# Side-chain choices in a minibinder interface

The target is 2-amino-4-hydroxy-6-hydroxymethyldihydropteridine diphosphokinase from Gammaproteobacteria.

Target sequence: MIVYLGVGSNIDADHHINIAKQAIQTYYPSSQFSRTFESEAVGFVGDNFLNLVAEIETSTPLEQLIEDIKHLEDQLGRVRGGEKFSSRTIDIDILLYGDLICEKPIVLPRDEILENAYVLWPLSEMRPLLKVPGSNQTYSQKWQAFNKDSQKIVPLDKNG

Starting minibinder sequence: SLRRRYRARKDELMAELDGYREYMTKDQLIESPIYARMVETSPDLGVLKRAVEFLEKLLVAAKAAKVAAQ

Modelled complex:
Amino acid sequence: MIVYLGVGSNIDADHHINIAKQAIQTYYPSSQFSRTFESEAVGFVGDNFLNLVAEIETSTPLEQLIEDIKHLEDQLGRVRGGEKFSSRTIDIDILLYGDLICEKPIVLPRDEILENAYVLWPLSEMRPLLKVPGSNQTYSQKWQAFNKDSQKIVPLDKNG
Amino acid sequence: SLRRRYRARKDELMAELDGYREYMTKDQLIESPIYARMVETSPDLGVLKRAVEFLEKLLVAAKAAKVAAQ
Repeated sequence: MIVYLGVGSNIDADHHINIAKQAIQTYYPSSQFSRTFESEAVGFVGDNFLNLVAEIETSTPLEQLIEDIKHLEDQLGRVRGGEKFSSRTIDIDILLYGDLICEKPIVLPRDEILENAYVLWPLSEMRPLLKVPGSNQTYSQKWQAFNKDSQKIVPLDKNG
Repeated sequence: SLRRRYRARKDELMAELDGYREYMTKDQLIESPIYARMVETSPDLGVLKRAVEFLEKLLVAAKAAKVAAQ
């Protein structure tokens, strides 16, 4: 099963993104990564967000994969102090599980893919021919139609 | 067991890395305990093997950094 993960950080983000990529590759050795993108932090104090999309291959069923990803997040992003609503060091979200469309145990495809440039741009660039589940349109077509002035985002230079 | 062997190797690597902390980068200092925890907690032997291999590479890098600093 080919799975797409959204990865993000806004706390020492360059370091934590690099750490997350290495850890994902340790768990999923066939993993591949998009370019990393930077967007502005809005409405609170902190560094800008860095985001990327990871492609992994797994035979793990969706329900178990949700638990495995949650465990990985916990290993990577130990929270300093007790603030539940403060920034996390790493967020990892399941965006797509093959071409599955479902509401349970989680909603797939994730709504954020088509709503947020920090998901759509990296995914569409990484897999331009990948079709939106249940549609004849590709994610590249969705990116071409996206209102790019609505969200400030830039790629970080170079592969990696 | 193979799991016990990986845990024993991880313990050896972490003990040795402790002597090289001043030659490790900020990322390497953050990473080493994460990978040690992978060896302790993952049910997947492939993950244990790859985590131990990562720690071995960190130790090689730390030793090389010490030589370069001399």

All structures and binding effects described here are computed predictions, not laboratory measurements.

## 1. Lys26Arg, Tyr35Lys and Phe54Asn

This mutant changes Lys26 and Tyr35 in binder helix 2 and Phe54 in helix 3. The starting design has no reliable placement on the target, so their contacts are unknown. The predicted outcome is a loss of affinity. The mutant cannot be placed either, leaving the cause open, and the starting design remains the current lead.

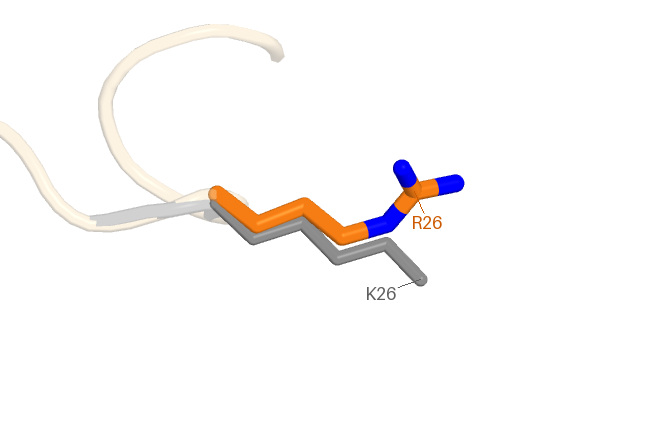
Lys26Arg, with the old binder laid onto the new pose, the old side chain gray and the new orange; target residues, otherwise blue, are too distant to draw. Only one of the repeated predictions is pictured each time, with dashes for its possible hydrogen bonds; only those that persist from model to model count as bonds in the text.

## 2. Met38Gly

Met38, also without known contacts, sits in binder helix 2. With Met38Gly, the modelled binder appears to hold the target less tightly. Its placement stays uncertain, but glycine removes a hydrophobic side chain and may loosen the helix.

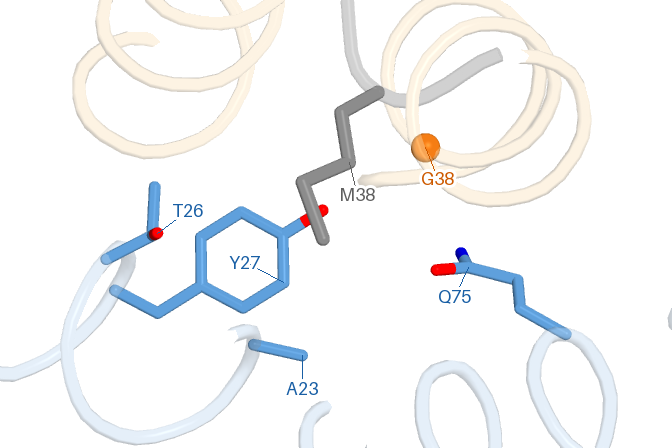
Met38Gly, with target Ala23, Thr26, Tyr27 and Gln75.

## 3. Arg50Asn

Arg50Asn shortens and neutralizes a side chain in binder helix 3 whose partners are undefined. Checked in silico, it looks like a downgrade. No dependable pose explains why, and the current lead stands.

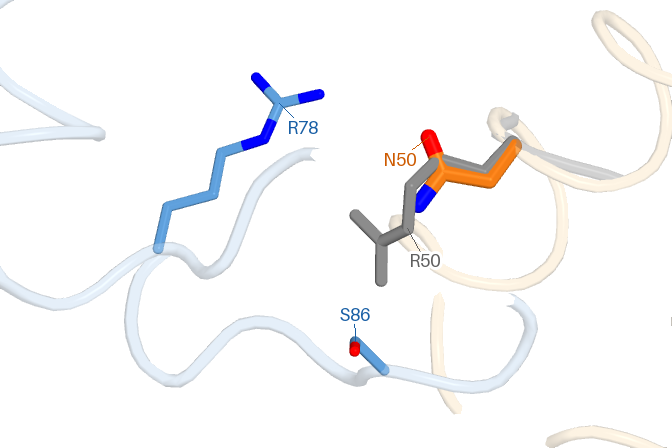
Arg50Asn, with the old binder laid onto the new pose, near target Arg78 and Ser86.

## 4. Tyr35Phe

Tyr35Phe removes a hydroxyl from helix 2 of the still unplaced binder. It is predicted to make binding much stronger. A well-defined complex appears, with binder Phe35 against Gln22 and Thr26 of a target helix. The ring plausibly suits their nonpolar portions, although this does not show why tyrosine fares worse in this background. The mutant becomes the current lead.

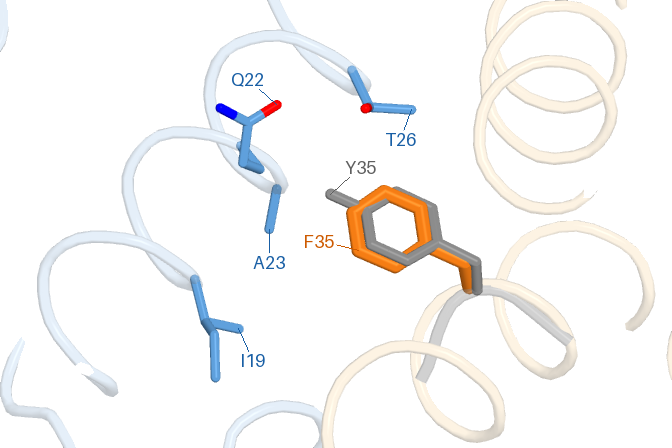
Tyr35Phe, with target Ile19, Gln22, Ala23 and Thr26.

## 5. Ser42Asn, Leu58Ile and Lys66Ala

Binder Ser42 lies in a loop, and Leu58 and Lys66 in helix 3; none touches the target consistently. The predicted outcome is a large loss of affinity. The pose becomes uncertain. Direct contacts do not explain this, so an effect on the binder's own shape is one possibility.

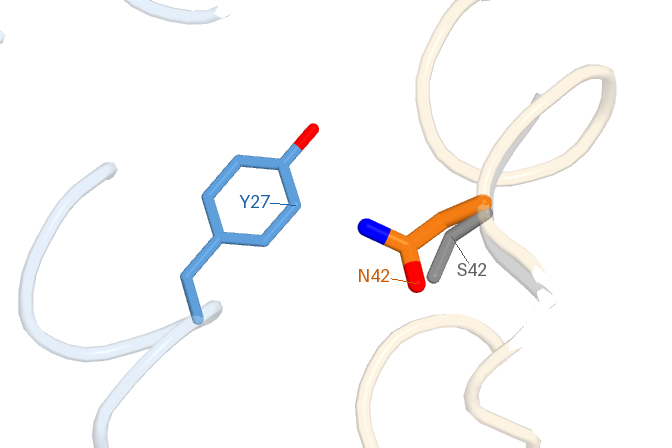
Ser42Asn, overlaid on the earlier pose, with target Tyr27.

## 6. Phe54Gln

Phe54, in binder helix 3, rests against target Gln22. With Phe54Gln, predicted binding is far less tight. The mutant has no settled pose, suggesting that polar glutamine cannot replace the ring's packing, whether against the target or within the binder.

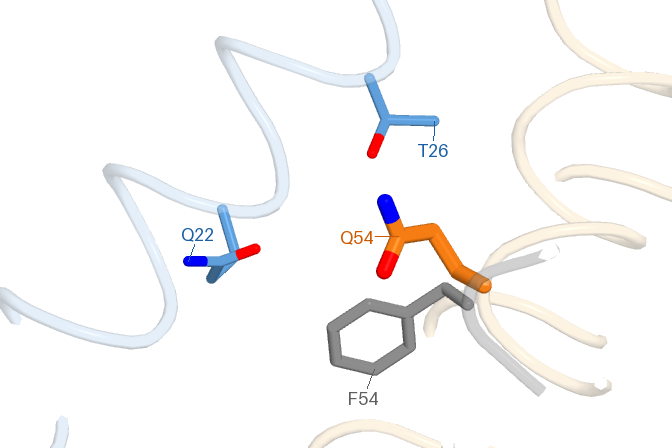
Phe54Gln, with target Gln22 and Thr26.

## 7. Ile34Glu, Phe35Asp and Phe54Met

Binder Ile34 touches target Leu76, binder Phe35 covers target Gln22 and Thr26, and binder Phe54 also meets that glutamine. By computation, replacing all three looks like a major downgrade. No reliable complex remains. Putting carboxylates where nonpolar groups pack is probably costly, though no single mutation can be blamed.

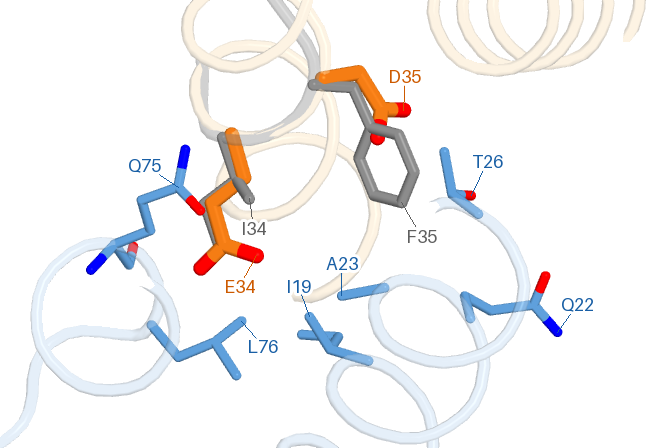
Phe35Asp and Ile34Glu, overlaid on the earlier pose, with target Ile19, Gln22, Ala23, Thr26, Gln75 and Leu76.

## 8. Ile34Asn, Phe35Leu and Val47Ile

The packing residues Ile34 and Phe35 change again, alongside Val47 of binder helix 3, which leans on target Tyr27. Together the mutations are predicted to make binding much weaker. The placement is no longer clear. Lost hydrophobicity at 34, a missing ring at 35 or extra bulk at 47 could each contribute.

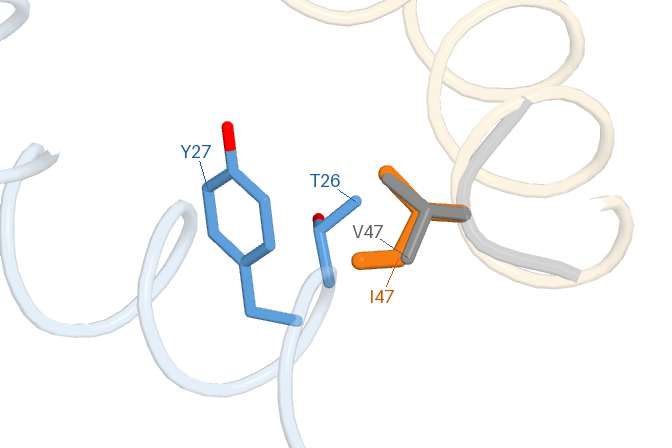
Val47Ile, overlaid on the earlier pose, with target Thr26 and Tyr27.

## 9. Glu31Leu

Glu31, in binder helix 2, lies against target Ile19. For Glu31Leu, the prediction is a loss of affinity. Leucine touches target Ile19 and Gln22, and binder Lys26 reaches target His15, but binder Phe54 leaves target Gln22. The new contacts apparently do not repay that rearrangement in this background.

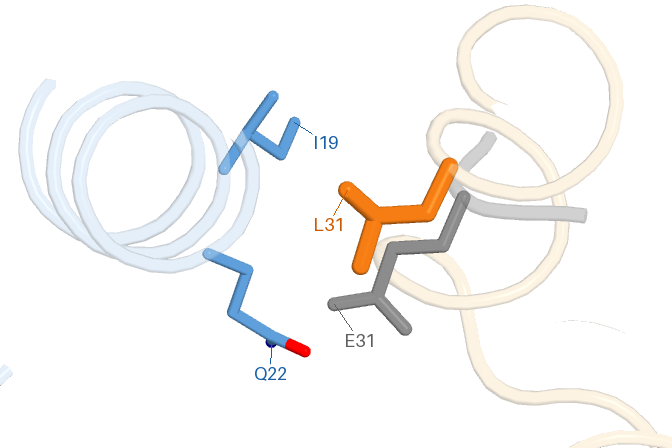
Glu31Leu, with target Ile19 and Gln22.

## 10. Glu31Lys

This mutation reverses the charge of the same binder residue beside target Ile19. With Glu31Lys, the modelled binder appears to hold on far less tightly. Its pose is unresolved; positive charge may suit this spot less than either glutamate or leucine does.

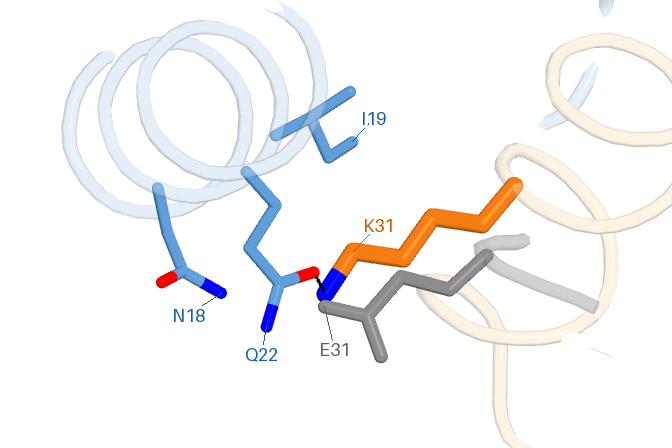
Glu31Lys, with target Asn18, Ile19 and Gln22.

## 11. Ile34Tyr, Phe35Tyr and Arg50Thr

Binder Ile34 meets target Leu76, and binder Phe35 meets target Gln22 and Thr26. Binder Arg50 hydrogen-bonds to the target's Thr26 backbone and lies against its loop residue Pro29. In silico, the triple mutant looks like a severe downgrade. It cannot be positioned reliably. Crowding at 34 or lost reach at 50 may be responsible, and the effect of Tyr35 cannot be separated from theirs.

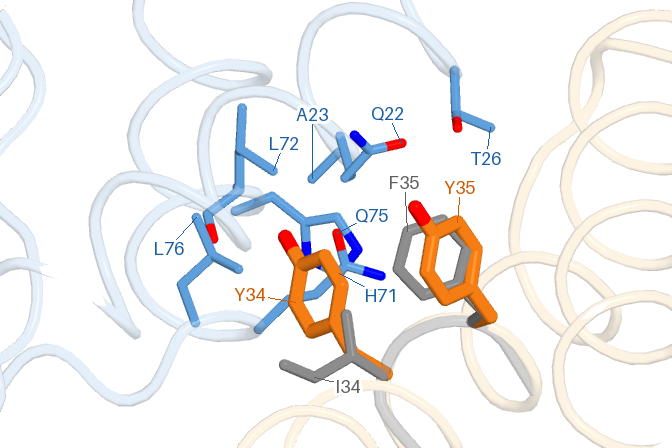
Ile34Tyr and Phe35Tyr, overlaid on the earlier pose, with target Gln22, Ala23, Thr26, His71, Leu72, Gln75 and Leu76.

## 12. Arg37Asp

Arg37, in binder helix 2, only grazes target Gln75. Arg37Asp is predicted to make binding much stronger. Aspartate hydrogen-bonds to that glutamine, and binder Thr41 gains a hydrogen bond to target His71. A short acceptor seems to fit these polar helical residues better than a long, flexible cation. This mutant, carrying Phe35 and Asp37, becomes the current lead.

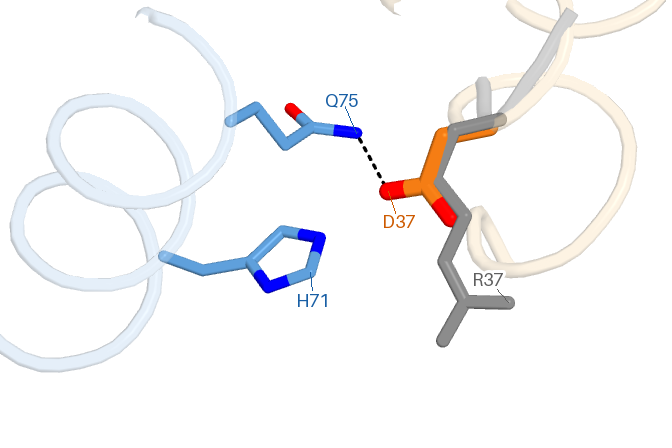
Arg37Asp, with target His71 and Gln75.

## 13. Met38Val

Binder Met38 spans target Ala23, Thr26 and Tyr27. The predicted outcome of Met38Val is a large loss of affinity. Valine reaches only Tyr27 of the three, and binder Asp27 loses its packing against target Ile19. The short, branched side chain probably cannot fill the space that methionine occupies.

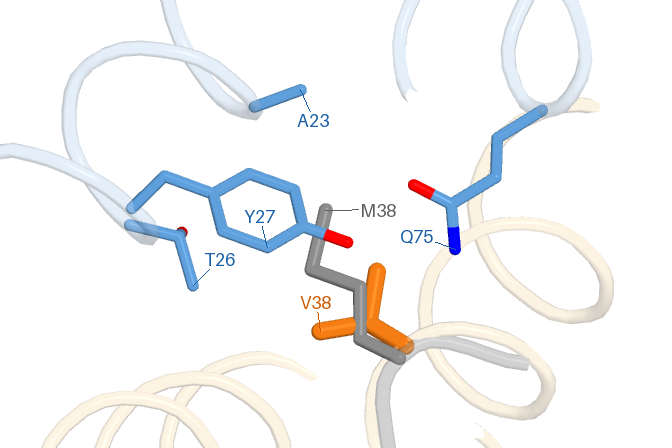
Met38Val, with target Ala23, Thr26, Tyr27 and Gln75.

## 14. Ala51Glu

Ala51, in binder helix 3, just brushes target Thr26. With Ala51Glu, the binder is expected to attach far less tightly. No clear pose survives. A light contact need not mean spare room, and this site may be too confined for a larger, charged residue.

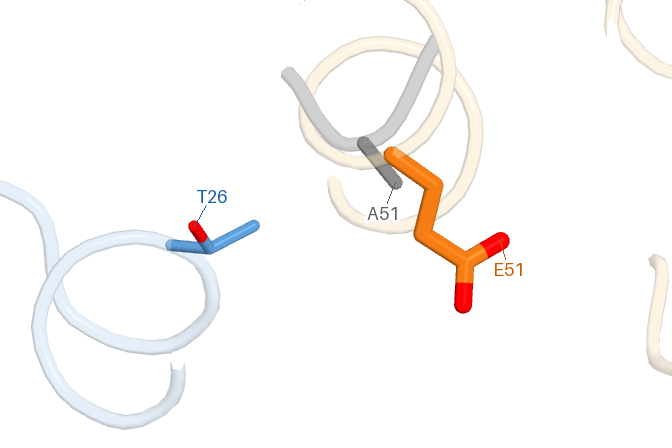
Ala51Glu, overlaid on the earlier pose, with target Thr26.

## 15. Ile30Ser, Glu31Leu and Phe35Tyr

In binder helix 2, Ile30 and Glu31 both touch target Ile19, while Phe35 covers target Gln22 and Thr26. Checked in silico, the combination looks like an upgrade, and it becomes the current lead.

Binder Ser30 keeps the contact with target Ile19 and hydrogen-bonds to target His15. Binder Leu31 sits against target Ile19 and Gln22. Binder Tyr35 rests on target Thr26, hydrogen-bonding to it and to the target's Gln22 backbone. Elsewhere, binder Asp37 gains a hydrogen bond to target His71, while binder Asp27 and Phe54 stop packing against target His15 and Gln22, respectively.

The added hydrogen bonds may explain the gain, but credit belongs to the set. Leu31 alone is unfavorable in an earlier background, and Tyr35 occurs in the poorly ranked start, so their value seems to depend on their neighbors.

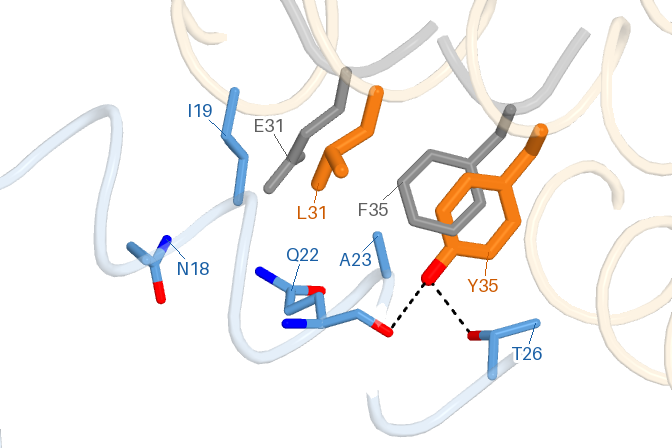
Phe35Tyr and Glu31Leu, with target Asn18, Ile19, Gln22, Ala23 and Thr26.

## 16. Val47Gln

Binder Val47 sits against target Tyr27. Val47Gln makes computed binding much weaker. Glutamine keeps that contact and even hydrogen-bonds to the tyrosine's backbone, so the contacts alone do not explain the loss. Stripping water from the amide may cost more than the bond returns.

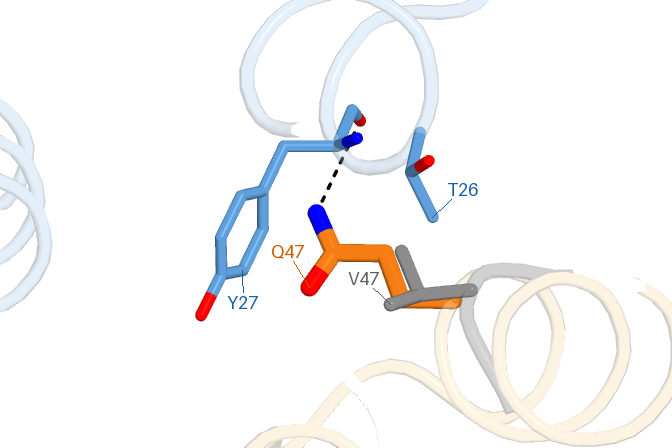
Val47Gln, with target Thr26 and Tyr27.

## 17. Arg50Asn

In the current lead, Arg50 bonds to the backbone of target Thr26 and lies along target Pro29. For Arg50Asn, the prediction here is a large loss of affinity. Asparagine keeps the hydrogen bond but misses the proline. Binder Phe54 now touches target Thr26, yet binder Ile34 leaves target Gln75 and Leu76, and binder Tyr35 loses its bond to the target's Gln22 backbone. Arginine's length probably helps seat the whole interface.

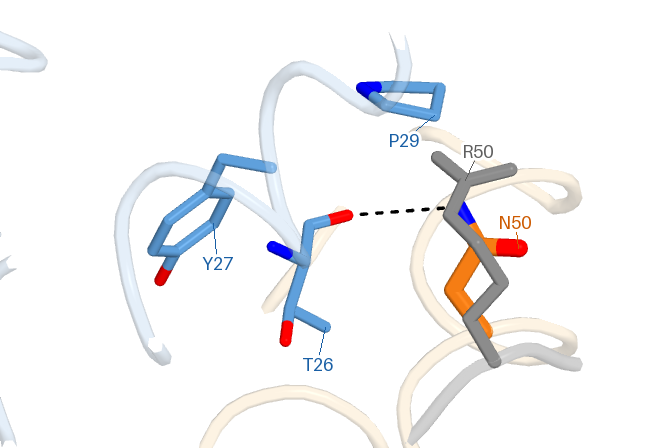
Arg50Asn, with target Thr26, Tyr27 and Pro29.

## What the predictions favor

The best design overall is mutant 15, predicted to bind far more strongly than the start and in a well-defined pose. It carries Ile30Ser, Glu31Leu and Arg37Asp, with position 35 back at tyrosine.

Final sequence: SLRRRYRARKDELMAELDGYREYMTKDQLSLSPIYADMVETSPDLGVLKRAVEFLEKLLVAAKAAKVAAQ

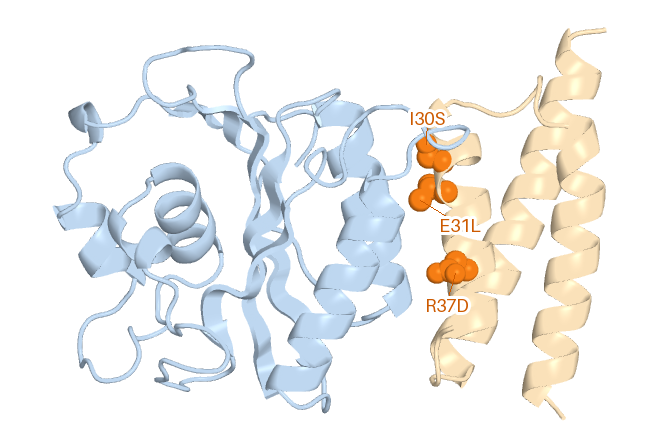
The final complex, with the target pale blue, the binder pale orange and side chains that differ from the start as orange spheres.

The predictions favor a largely hydrophobic center on binder helix 2: Leu31 against target Ile19 and Gln22, Ile34 against target Gln75 and Leu76, and a long Met38 across target Ala23, Thr26 and Tyr27. Binder position 35 does best with an aromatic ring, either phenylalanine or, alongside Ser30, Leu31 and Asp37, tyrosine.

Polar groups flank this center. At one end, binder Lys26 forms a salt bridge with target Asp12, binder Asp27 hydrogen-bonds to target His15 and Asn18, and binder Ser30 bonds to the same histidine. At the other, a short acceptor at binder position 37 engages target His71 and Gln75.

On binder helix 3, the predictions favor compact, nonpolar Val47 against target Tyr27, long Arg50 reaching target Thr26 and Pro29, and small Ala51. They argue against shortening binder residues 38 or 50, and against lysine at 31, glutamate at 51 or glutamine at 47 or 54.